Antibody variants against a CinA C-terminal domain-containing protein

The surface covered on this CinA C-terminal domain-containing protein comprised a strand, the loop following it and one face of a neighbouring helix. The binder was an antibody Fv with a heavy chain (HC) and a light chain (LC). All structures and binding effects described here, however plausible, were computed rather than measured.

Target: MKPLQTRLRRRKLTVAAAESCTGGLLASVLTAHSGSSEDFKGGAVVYSNEAKTIYADVAPDLIHGHGAVSSVVAGALARGARSRLNATIGLGVTGIAGPGGATPGKPVGLTYVAVDSDAYSAVKKHEWPYDREGNRLASVGAALDLLEKAME

Starting design: VH: QVQLVQSGAEVKKPGSSVKVSCKASGGTFERYTYSWVRQAPGQGLEYLGEVDVYINLVNYNKKFKGRVTITADKSTSTAYMELSSLRSEDTAVYYCARFLSRRDGDYDPDFYWGQGTMVTVSS VL: DVVMTQSPLSLPVTLGQPASISCRSSQSLVNSDGDIYLNWFQQRPGQSPRRLIYKLSNRDSGVPDRFSGSGSGTDFTLKISRVEAEDVGVYYCMQEGRMPFTFGQGTKLEIK

Co-folded model of the target and the binder:
């Protein structure tokens, strides 16, 4: 099976990401092989609500209305990252890695992962059963799964 | 078509270690999670831990943390489980199992088990 | 840890009759995504386990429709509408909602 990076280059697709709970792990994985600058345009770690607005153009009303950990905000992160870097595909991740940070109706492990592209856009909701490191890595894996689907 | 083949039976002394292999064929090794489960003679099933090969995420049952190490080798399509400081209570059949990651909300209906590896710890 | 308790532990059944196995969890298994990560496995004598049911009520590929799973947050049931000779073995429930994942103690189904 061809590597994800090779497929992106062959099709001349580029990726931008905005990630919160994953803390830069998604960008780290996307840049793990040499030559990644041809397909990965960049990303932002948008750990605070203010950072989501500043770096990914997420409207403050979406955050206030739905919370930072929500389907709507995850989608907005993907679209914002895509738009700001003029990439063909945008990825967005927001969630609660734990051990703290749960709120009513939003438990530890709750994560939304989004992809935005012309061919395919989706948001997926997860509740990971792992510890903090496991929840962060599982969220990276889920984002890569959506990227794979966007290239189909 | 997917096949998980485990290493052969082992007889070990208390205090030693055992490393069981689980070689996968008939699929893309790195896209899956490999779990380890054991079954003592005449007893039920007990989860040890797992590795999601794609992202190298390893999770352990806390009961075994510090004694169990789970790894994967992409170049040989092989998952490993090593259990250290063996006791007689560790005598069991050790199984590996493969499934598509929980990351996809729809679980892969293709859930495969290895044939099991008998590990006997005798003093 | 979530404790999974099965009943009965031994289940003799007459061929062609229904069978029912109960599984109870010490905590709710309902996730925020609306799913219940409760599985059922069958282990025939001398064989590796086989998954029958995943996420409460979904049959795995190739599992006959006489097997069905149901339940609510802490109470779960595996039903076999008509027991056949090939159904002999030990049945386990397993939860995948809370680490560490845990199994019930097993129910041995026998033909009487």
């Amino acid at each position: 099976m061809k590597p994800l990076q090779t497929r992106l280059r062959r099709r001349k697709l580029t990726v931008a990401a905005a990630e919160s709970c994953t803390g830069g792990l998604l960008a780290s994985v996307l840049t793990a092989h040499s030559g990644s600058s041809e397909d990965f345009k960049g990303g932002a770690v948008v750990y605070s609500n203010e950072a989501k607005t500043i770096y990914a153009d997420v409207a403050p009303d979406l955050i206030h209305g739905h919370g930072a950990v929500s389907s709507v905000v995850a989608g907005a992160l993907a679209r914002g990252a895509r738009s700001r870097l003029n990439a063909t595909i945008g990825l967005g991740v927001t969630g609660i890695a734990g051990p703290g940070g749960a709120t009513p109706g939003k438990p530890v492990g709750l994560t939304y992962v989004a992809v935005d592209s012309d061919a395919y856009s989706a948001v997926k909701k997860h509740e990971w059963p792992y510890d903090r490191e496991g929840n962060r890595l599982a969220s990276v894996g889920a984002a890569l799964d959506l990227l794979e689907k966007a290239m189909e | 078509q997917v096949q998980l083949v485990q290493s052969g039976a082992e007889v070990k002394k208390p205090g030693s270690s055992v490393k069981v292999s689980c070689k996968a064929s008939g699929g893309t090794f790195e896209r899956y999670t490999y779990s380890w489960v054991r079954q003592a003679p005449g007893q039920g099933l007990e989860y040890l831990g797992e590795v999601d090969v794609y992202i190298n995420l390893v999770n352990y049952n806390k009961k075994f943390k510090g004694r169990v190490t789970i790894t994967a080798d992409k170049s040989t399509s092989t998952a490993y489980m090593e259990l250290s400081s063996l006791r007689s209570e560790d005598t069991a059949v050790y199984y590996c199992a493969r499934f598509l990651s929980r990351r996809d909300g729809d679980y892969d209906p293709d859930f495969y088990w290895g044939q099991g590896t008998m590990v006997t710890v005798s003093s | 840890d979530v404790v999974m308790t099965q009943s009965p532990l031994s289940l003799p059944v007459t061929l062609g009759q229904p069978a029912s196995i109960s599984c109870r969890s010490s905590q709710s298994l309902v996730n925020s995504d609306g799913d219940i990560y409760l599985n059922w496995f069958q282990q025939r004598p001398g064989q590796s386990p086989r998954r029958l049911i995943y996420k409460l009520s979904n049959r795995d590929s190739g599992v006959p429709d006489r097997f069905s799973g149901s339940g609510s947050g802490t109470d779960f049931t595996l039903k076999i509408s008509r027991v056949e000779a090939e159904d002999v073995g030990v049945y386990y429930c397993m939860q995948e909602g809370r680490m560490p994942f845990t199994f019930g103690q097993g129910t041995k189904l026998e033909i009487k």

Numbering runs sequentially along each chain, and residues without an HC or LC label belong to the target. Each variant was built on and compared with the working design, the best up to that point.

1. The first variant had leucine in place of HC Arg103, which lay against Trp128, Gly141 and Ala142 and formed a salt bridge with Asp145. It was predicted to engage the target about as tightly as the working design, and was not kept. Leucine touched Trp128, Ala138 and Gly141. HC Arg102 lost its contacts, while HC Asp104 paired with Lys149 but approached the like-charged Asp145. Gains and losses may have cancelled.

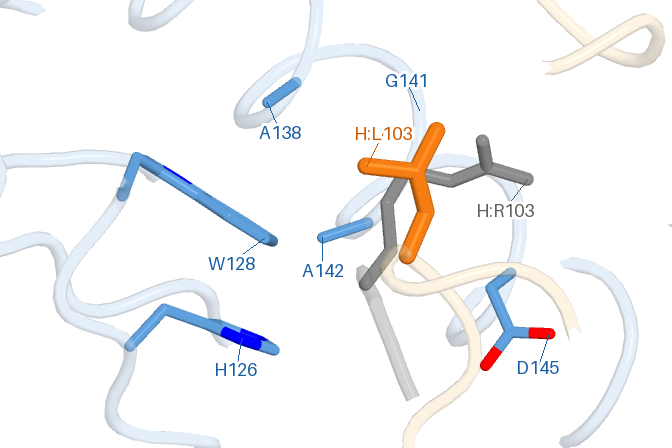
Leucine (orange) in place of HC Arg103 (gray), with target residues including Trp128, Gly141 and Asp145 (blue). Each close-up shows one of several predicted models, with close polar atoms joined by dashes; the text follows the consensus of the predictions, so the two can differ.

2. Asparagine was tried in place of LC Ser32, which hydrogen-bonded to Lys125 and Glu127. For this mutation, predicted binding was steady, and serine stayed. Asparagine preserved those bonds and added a contact with Pro107 that apparently mattered little.

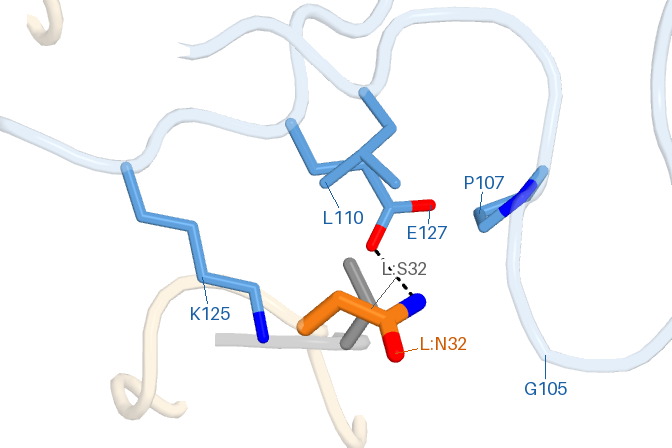
Asparagine in place of LC Ser32, near Pro107, Lys125 and Glu127.

3. Lysines stood in place of HC Arg103, the partner of Asp145, and LC Asp33, which grazed Lys125 and Glu127. With this pair, modelled binding went down. HC Lys103 touched Gly141 and Asp145 without the salt bridge or the Trp128 contact. LC Lys33 and LC Met99 gained hydrogen bonds to the target backbone, but HC Arg102 lost its contacts and HC Leu57 left Tyr130. Neither mutation could be blamed separately.

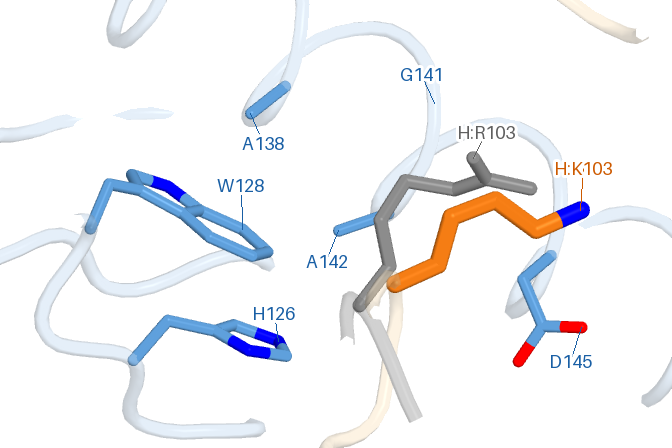
Lysine in place of HC Arg103, near Trp128, Gly141 and Asp145.

4. This variant had histidine in place of HC Arg31, tryptophan in place of HC Leu57 and serine in place of HC Asn59. The arginine had paired with Glu148, the leucine had nestled among Tyr130, Gly134, Leu137 and Ala138, and the asparagine had touched Tyr130. The resulting binder was predicted to engage the target far less tightly than the working design. It could not be placed reliably, so crowding by the large tryptophan remained only one possible cause.

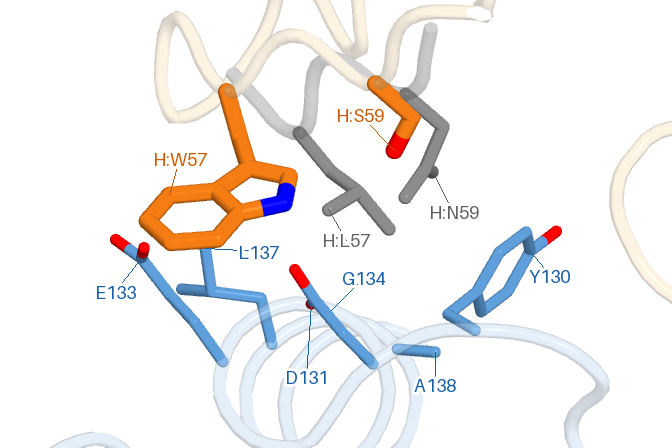
Tryptophan in place of HC Leu57 and serine in place of HC Asn59, overlaid on the earlier pose near Tyr130, Gly134 and Leu137.

5. Isoleucine in place of HC Tyr54 came with methionine in place of HC Asn59 and glutamate in place of HC Asp104. The tyrosine had touched Leu144 and the asparagine Tyr130, while the aspartate had no lasting contact. For this set, computed binding was lower. Methionine stayed against Tyr130 and LC Met99 gained a backbone hydrogen bond with Pro129, but isoleucine found no steady partner and glutamate approached Asp145. Lost packing and charge repulsion may both have contributed.

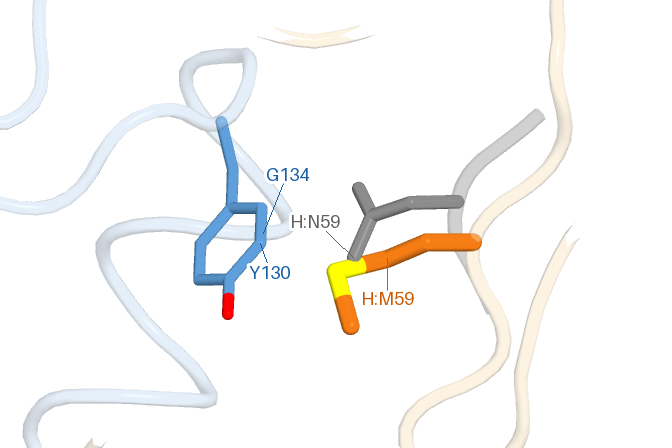
Methionine in place of HC Asn59, near Tyr130 and Gly134.

6. Valine was put in place of HC Ile55, which rested on Leu137 and Gly141. Predicted binding went up, and this became the working design. Valine met Leu137 and Val140, while LC Asp33 settled against Lys125. The shorter side chain may have allowed a favourable shift in seating.

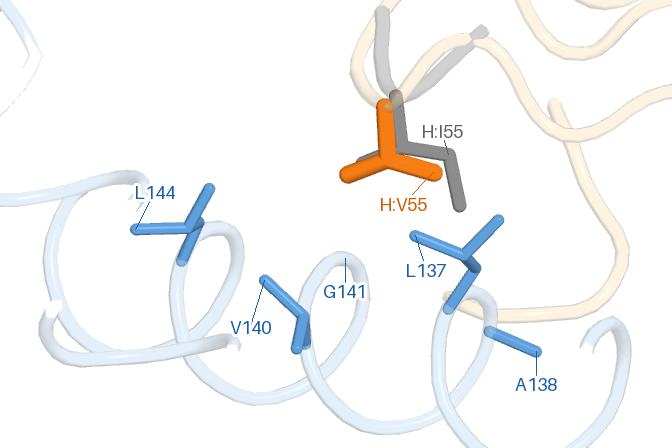
Valine in place of HC Ile55, near Leu137, Val140 and Gly141.

7. Proline in place of HC Glu50, which grazed Tyr130, accompanied isoleucine in place of LC Met99, which covered Pro129 and Tyr130. The binder bearing both was expected to engage the target far less tightly than the working design. No dependable model of the complex emerged. Proline may have distorted the backbone, or branched isoleucine may have fitted the target loop poorly.

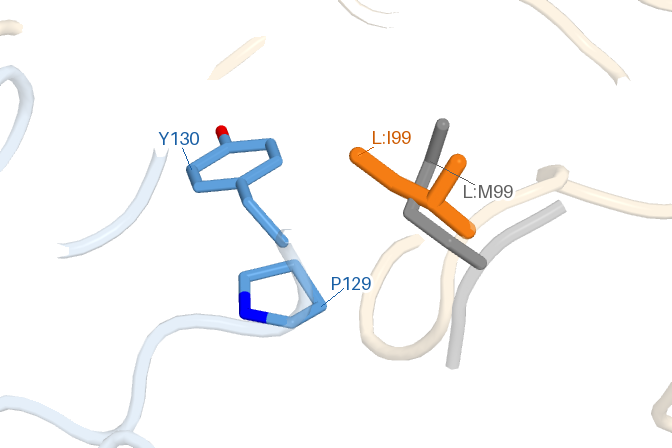
Isoleucine in place of LC Met99, overlaid on the earlier pose near Pro129 and Tyr130.

8. Asparagine went in place of HC Val55, which touched Leu137 and Val140, and glutamine in place of HC Leu57, which lay between Tyr130 and the helix. For this pair, predicted binding was far lower. The binding geometry was uncertain, but polar amides plausibly suited this largely nonpolar patch poorly.

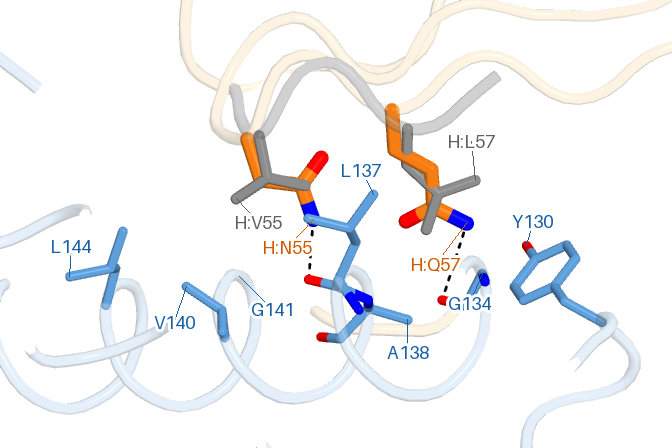
Asparagine in place of HC Val55 and glutamine in place of HC Leu57, near Tyr130, Leu137 and Val140.

9. Alanine was tried in place of HC Arg103, which contacted Trp128, Gly141, Ala142 and Asp145. Modelled binding went down. Alanine reached only Gly141 and Ala142, and HC Val55 lost Val140. Since leucine had been tolerated without the salt bridge, an uncompensated loss of bulk near Trp128 seemed a likelier cause than loss of charge.

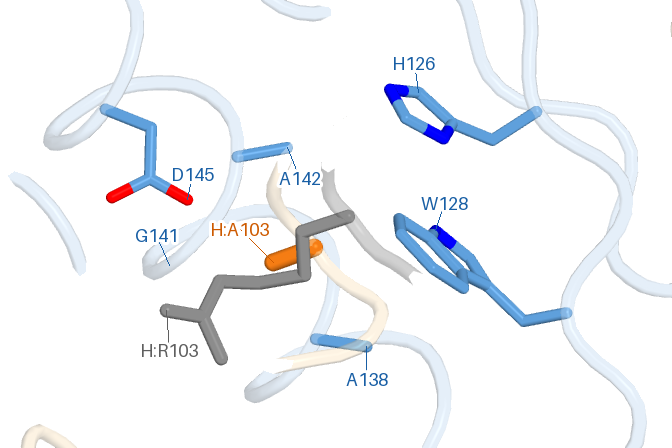
Alanine in place of HC Arg103, near Trp128, Gly141 and Ala142.

10. Isoleucine returned in place of HC Val55, with threonine in place of LC Ser32 and lysine in place of LC Gly97. The valine had touched Leu137 and Val140, the serine had met Pro107, Lys125 and Glu127, and the glycine had skimmed Pro129. This binder was predicted to engage the target more tightly than the working design, and replaced it. Isoleucine regained Gly141, threonine kept serine's partners, and lysine formed a salt bridge with Glu127. LC Asp33 also paired with Lys125, and HC Glu50 hydrogen-bonded to Tyr130, although HC Arg31 lost a bridge to Asp145. Charge pairing along the strand probably helped, but no mutation was isolated.

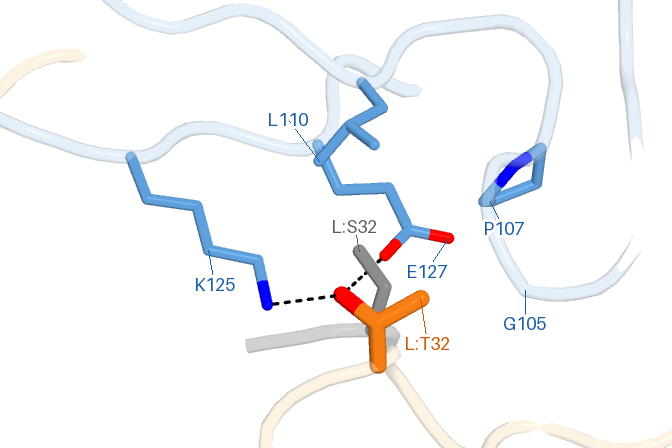
Threonine in place of LC Ser32, near Pro107, Lys125 and Glu127.

11. Tyrosine stood in place of HC Arg31, the salt-bridge partner of Glu148. For this mutation, computed binding was lower. Tyrosine made no lasting contact, and HC Arg102 lost a hydrogen bond to Tyr130. The neutral ring presumably could not replace the charge pair.

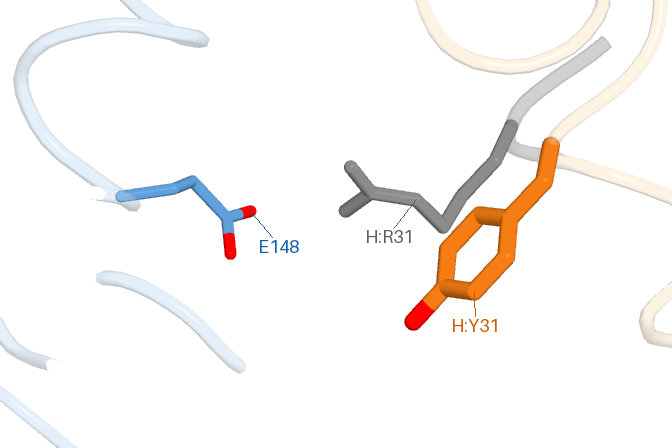
Tyrosine in place of HC Arg31, near Glu148.

12. Alanine in place of HC Arg103 was combined with leucine in place of HC Asp104. The arginine had contacted Trp128, Gly141 and Asp145, whereas the aspartate had no steady partner. Predicted binding went up, and both mutations were carried forward. Alanine touched Gly141 and leucine lay against Asp145. HC Tyr54 moved its hydrogen bond from Glu148 to the Gly141 backbone, HC Ile55 shifted from Gly141 to Ala138, and HC Glu50 lost its bond to Tyr130. Alanine alone had been unfavourable in an earlier design, so leucine may have compensated by adding bulk and removing negative charge near Asp145.

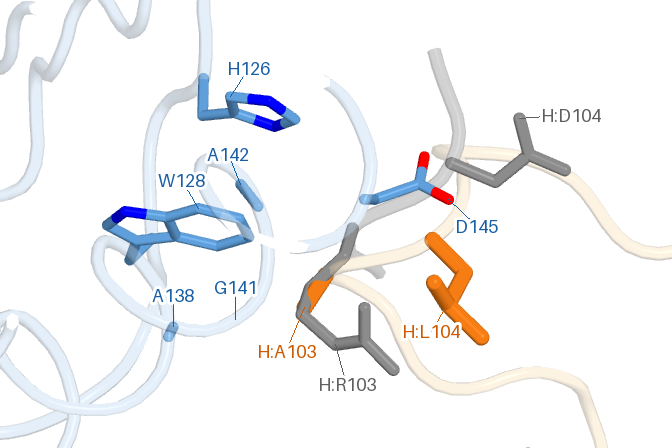
Alanine in place of HC Arg103 and leucine in place of HC Asp104, near Trp128, Gly141 and Asp145.

13. Arginine went in place of LC Lys97, which paired with Glu127, and tryptophan in place of LC Phe101, which rested on Pro129. The binder bearing both was modelled as engaging the target less tightly than the working design. Arginine kept the salt bridge, but tryptophan made no steady contact. That loss may have outweighed new contacts of HC Arg102 with Trp128 and LC Met99 with Pro129.

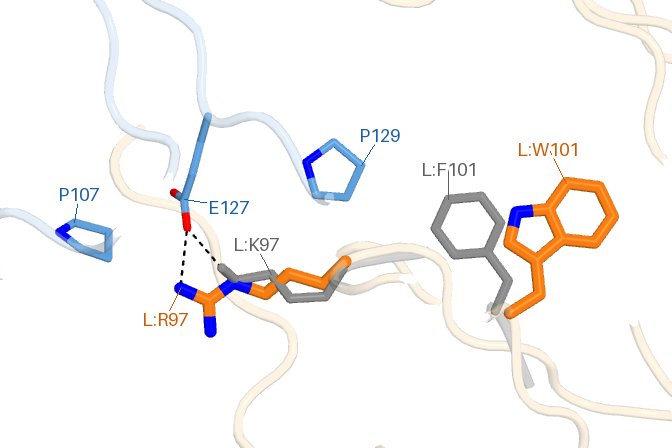
Arginine in place of LC Lys97 and tryptophan in place of LC Phe101, near Glu127 and Pro129.

14. Tyrosine was put in place of HC Arg102, which touched Pro129 and hydrogen-bonded to Tyr130. For this mutation, predicted binding was about level, and arginine stayed. The ring lay against Trp128 and Pro129, perhaps offsetting the lost hydrogen bond.

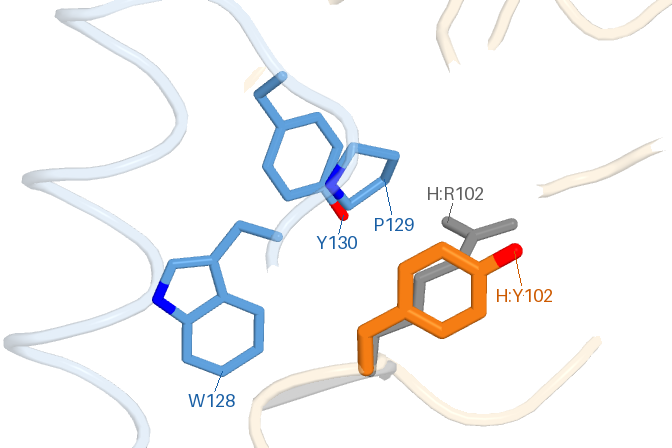
Tyrosine in place of HC Arg102, near Trp128, Pro129 and Tyr130.

15. Leucines stood in place of HC Tyr54 and LC Lys97, with tyrosine in place of LC Arg98. The old residues had, respectively, bonded to Gly141, paired with Glu127, and brushed Pro129 and Tyr130. Computed binding went down sharply. HC Leu54 and LC Tyr98 found no stable partners and LC Leu97 only grazed Pro129, though LC Met99 gained contact there. Losing the hydrogen bond and salt bridge together was a likely cause.

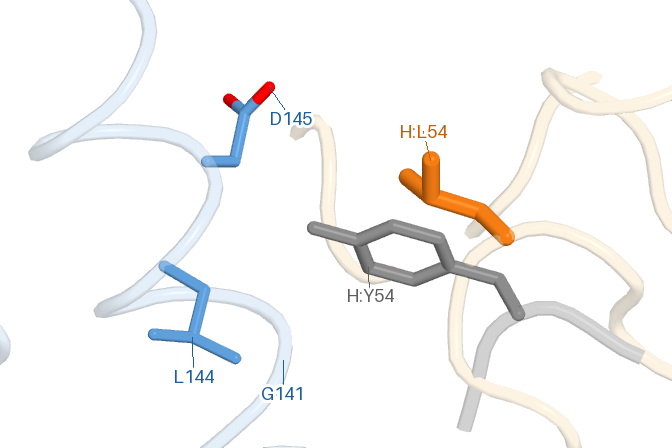
Leucine in place of HC Tyr54, near Gly141, Leu144 and Asp145.

The best design was variant 12, predicted to bind far better than the start. It differed from the start in carrying HC Ala103, HC Leu104, LC Thr32 and LC Lys97.

Final design: VH: QVQLVQSGAEVKKPGSSVKVSCKASGGTFERYTYSWVRQAPGQGLEYLGEVDVYINLVNYNKKFKGRVTITADKSTSTAYMELSSLRSEDTAVYYCARFLSRALGDYDPDFYWGQGTMVTVSS VL: DVVMTQSPLSLPVTLGQPASISCRSSQSLVNTDGDIYLNWFQQRPGQSPRRLIYKLSNRDSGVPDRFSGSGSGTDFTLKISRVEAEDVGVYYCMQEKRMPFTFGQGTKLEIK

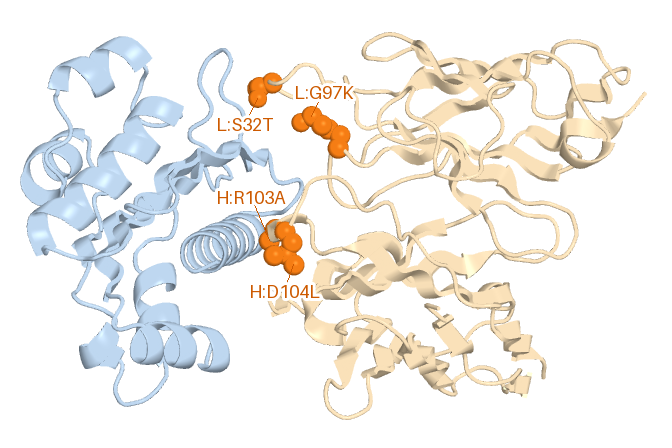
The final complex, with the target pale blue, the binder pale orange and side chains differing from the start as orange spheres.

Along the target's strand, the predictions favoured polar and oppositely charged partners: LC Lys97 for Glu127, LC Asp33 for Lys125 and a small hydrogen-bonding residue at LC position 32. Around Pro129 and Tyr130, they favoured retaining LC Met99, LC Phe101 and HC Asn59, with arginine or tyrosine at HC position 102. On the helix, they favoured HC Tyr54, aliphatic side chains at HC positions 55 and 57, and HC Ala103 together with HC Leu104. Arginine was preferred to tyrosine at HC position 31, although its salt bridge was not among the final contacts. The predictions argued against shrinking HC position 103 to alanine alone. Less certainly, because the mutations came in groups, they also argued against polar residues facing Leu137, an acid close to Asp145, proline at HC position 50, and tryptophan at HC position 57 or LC position 101.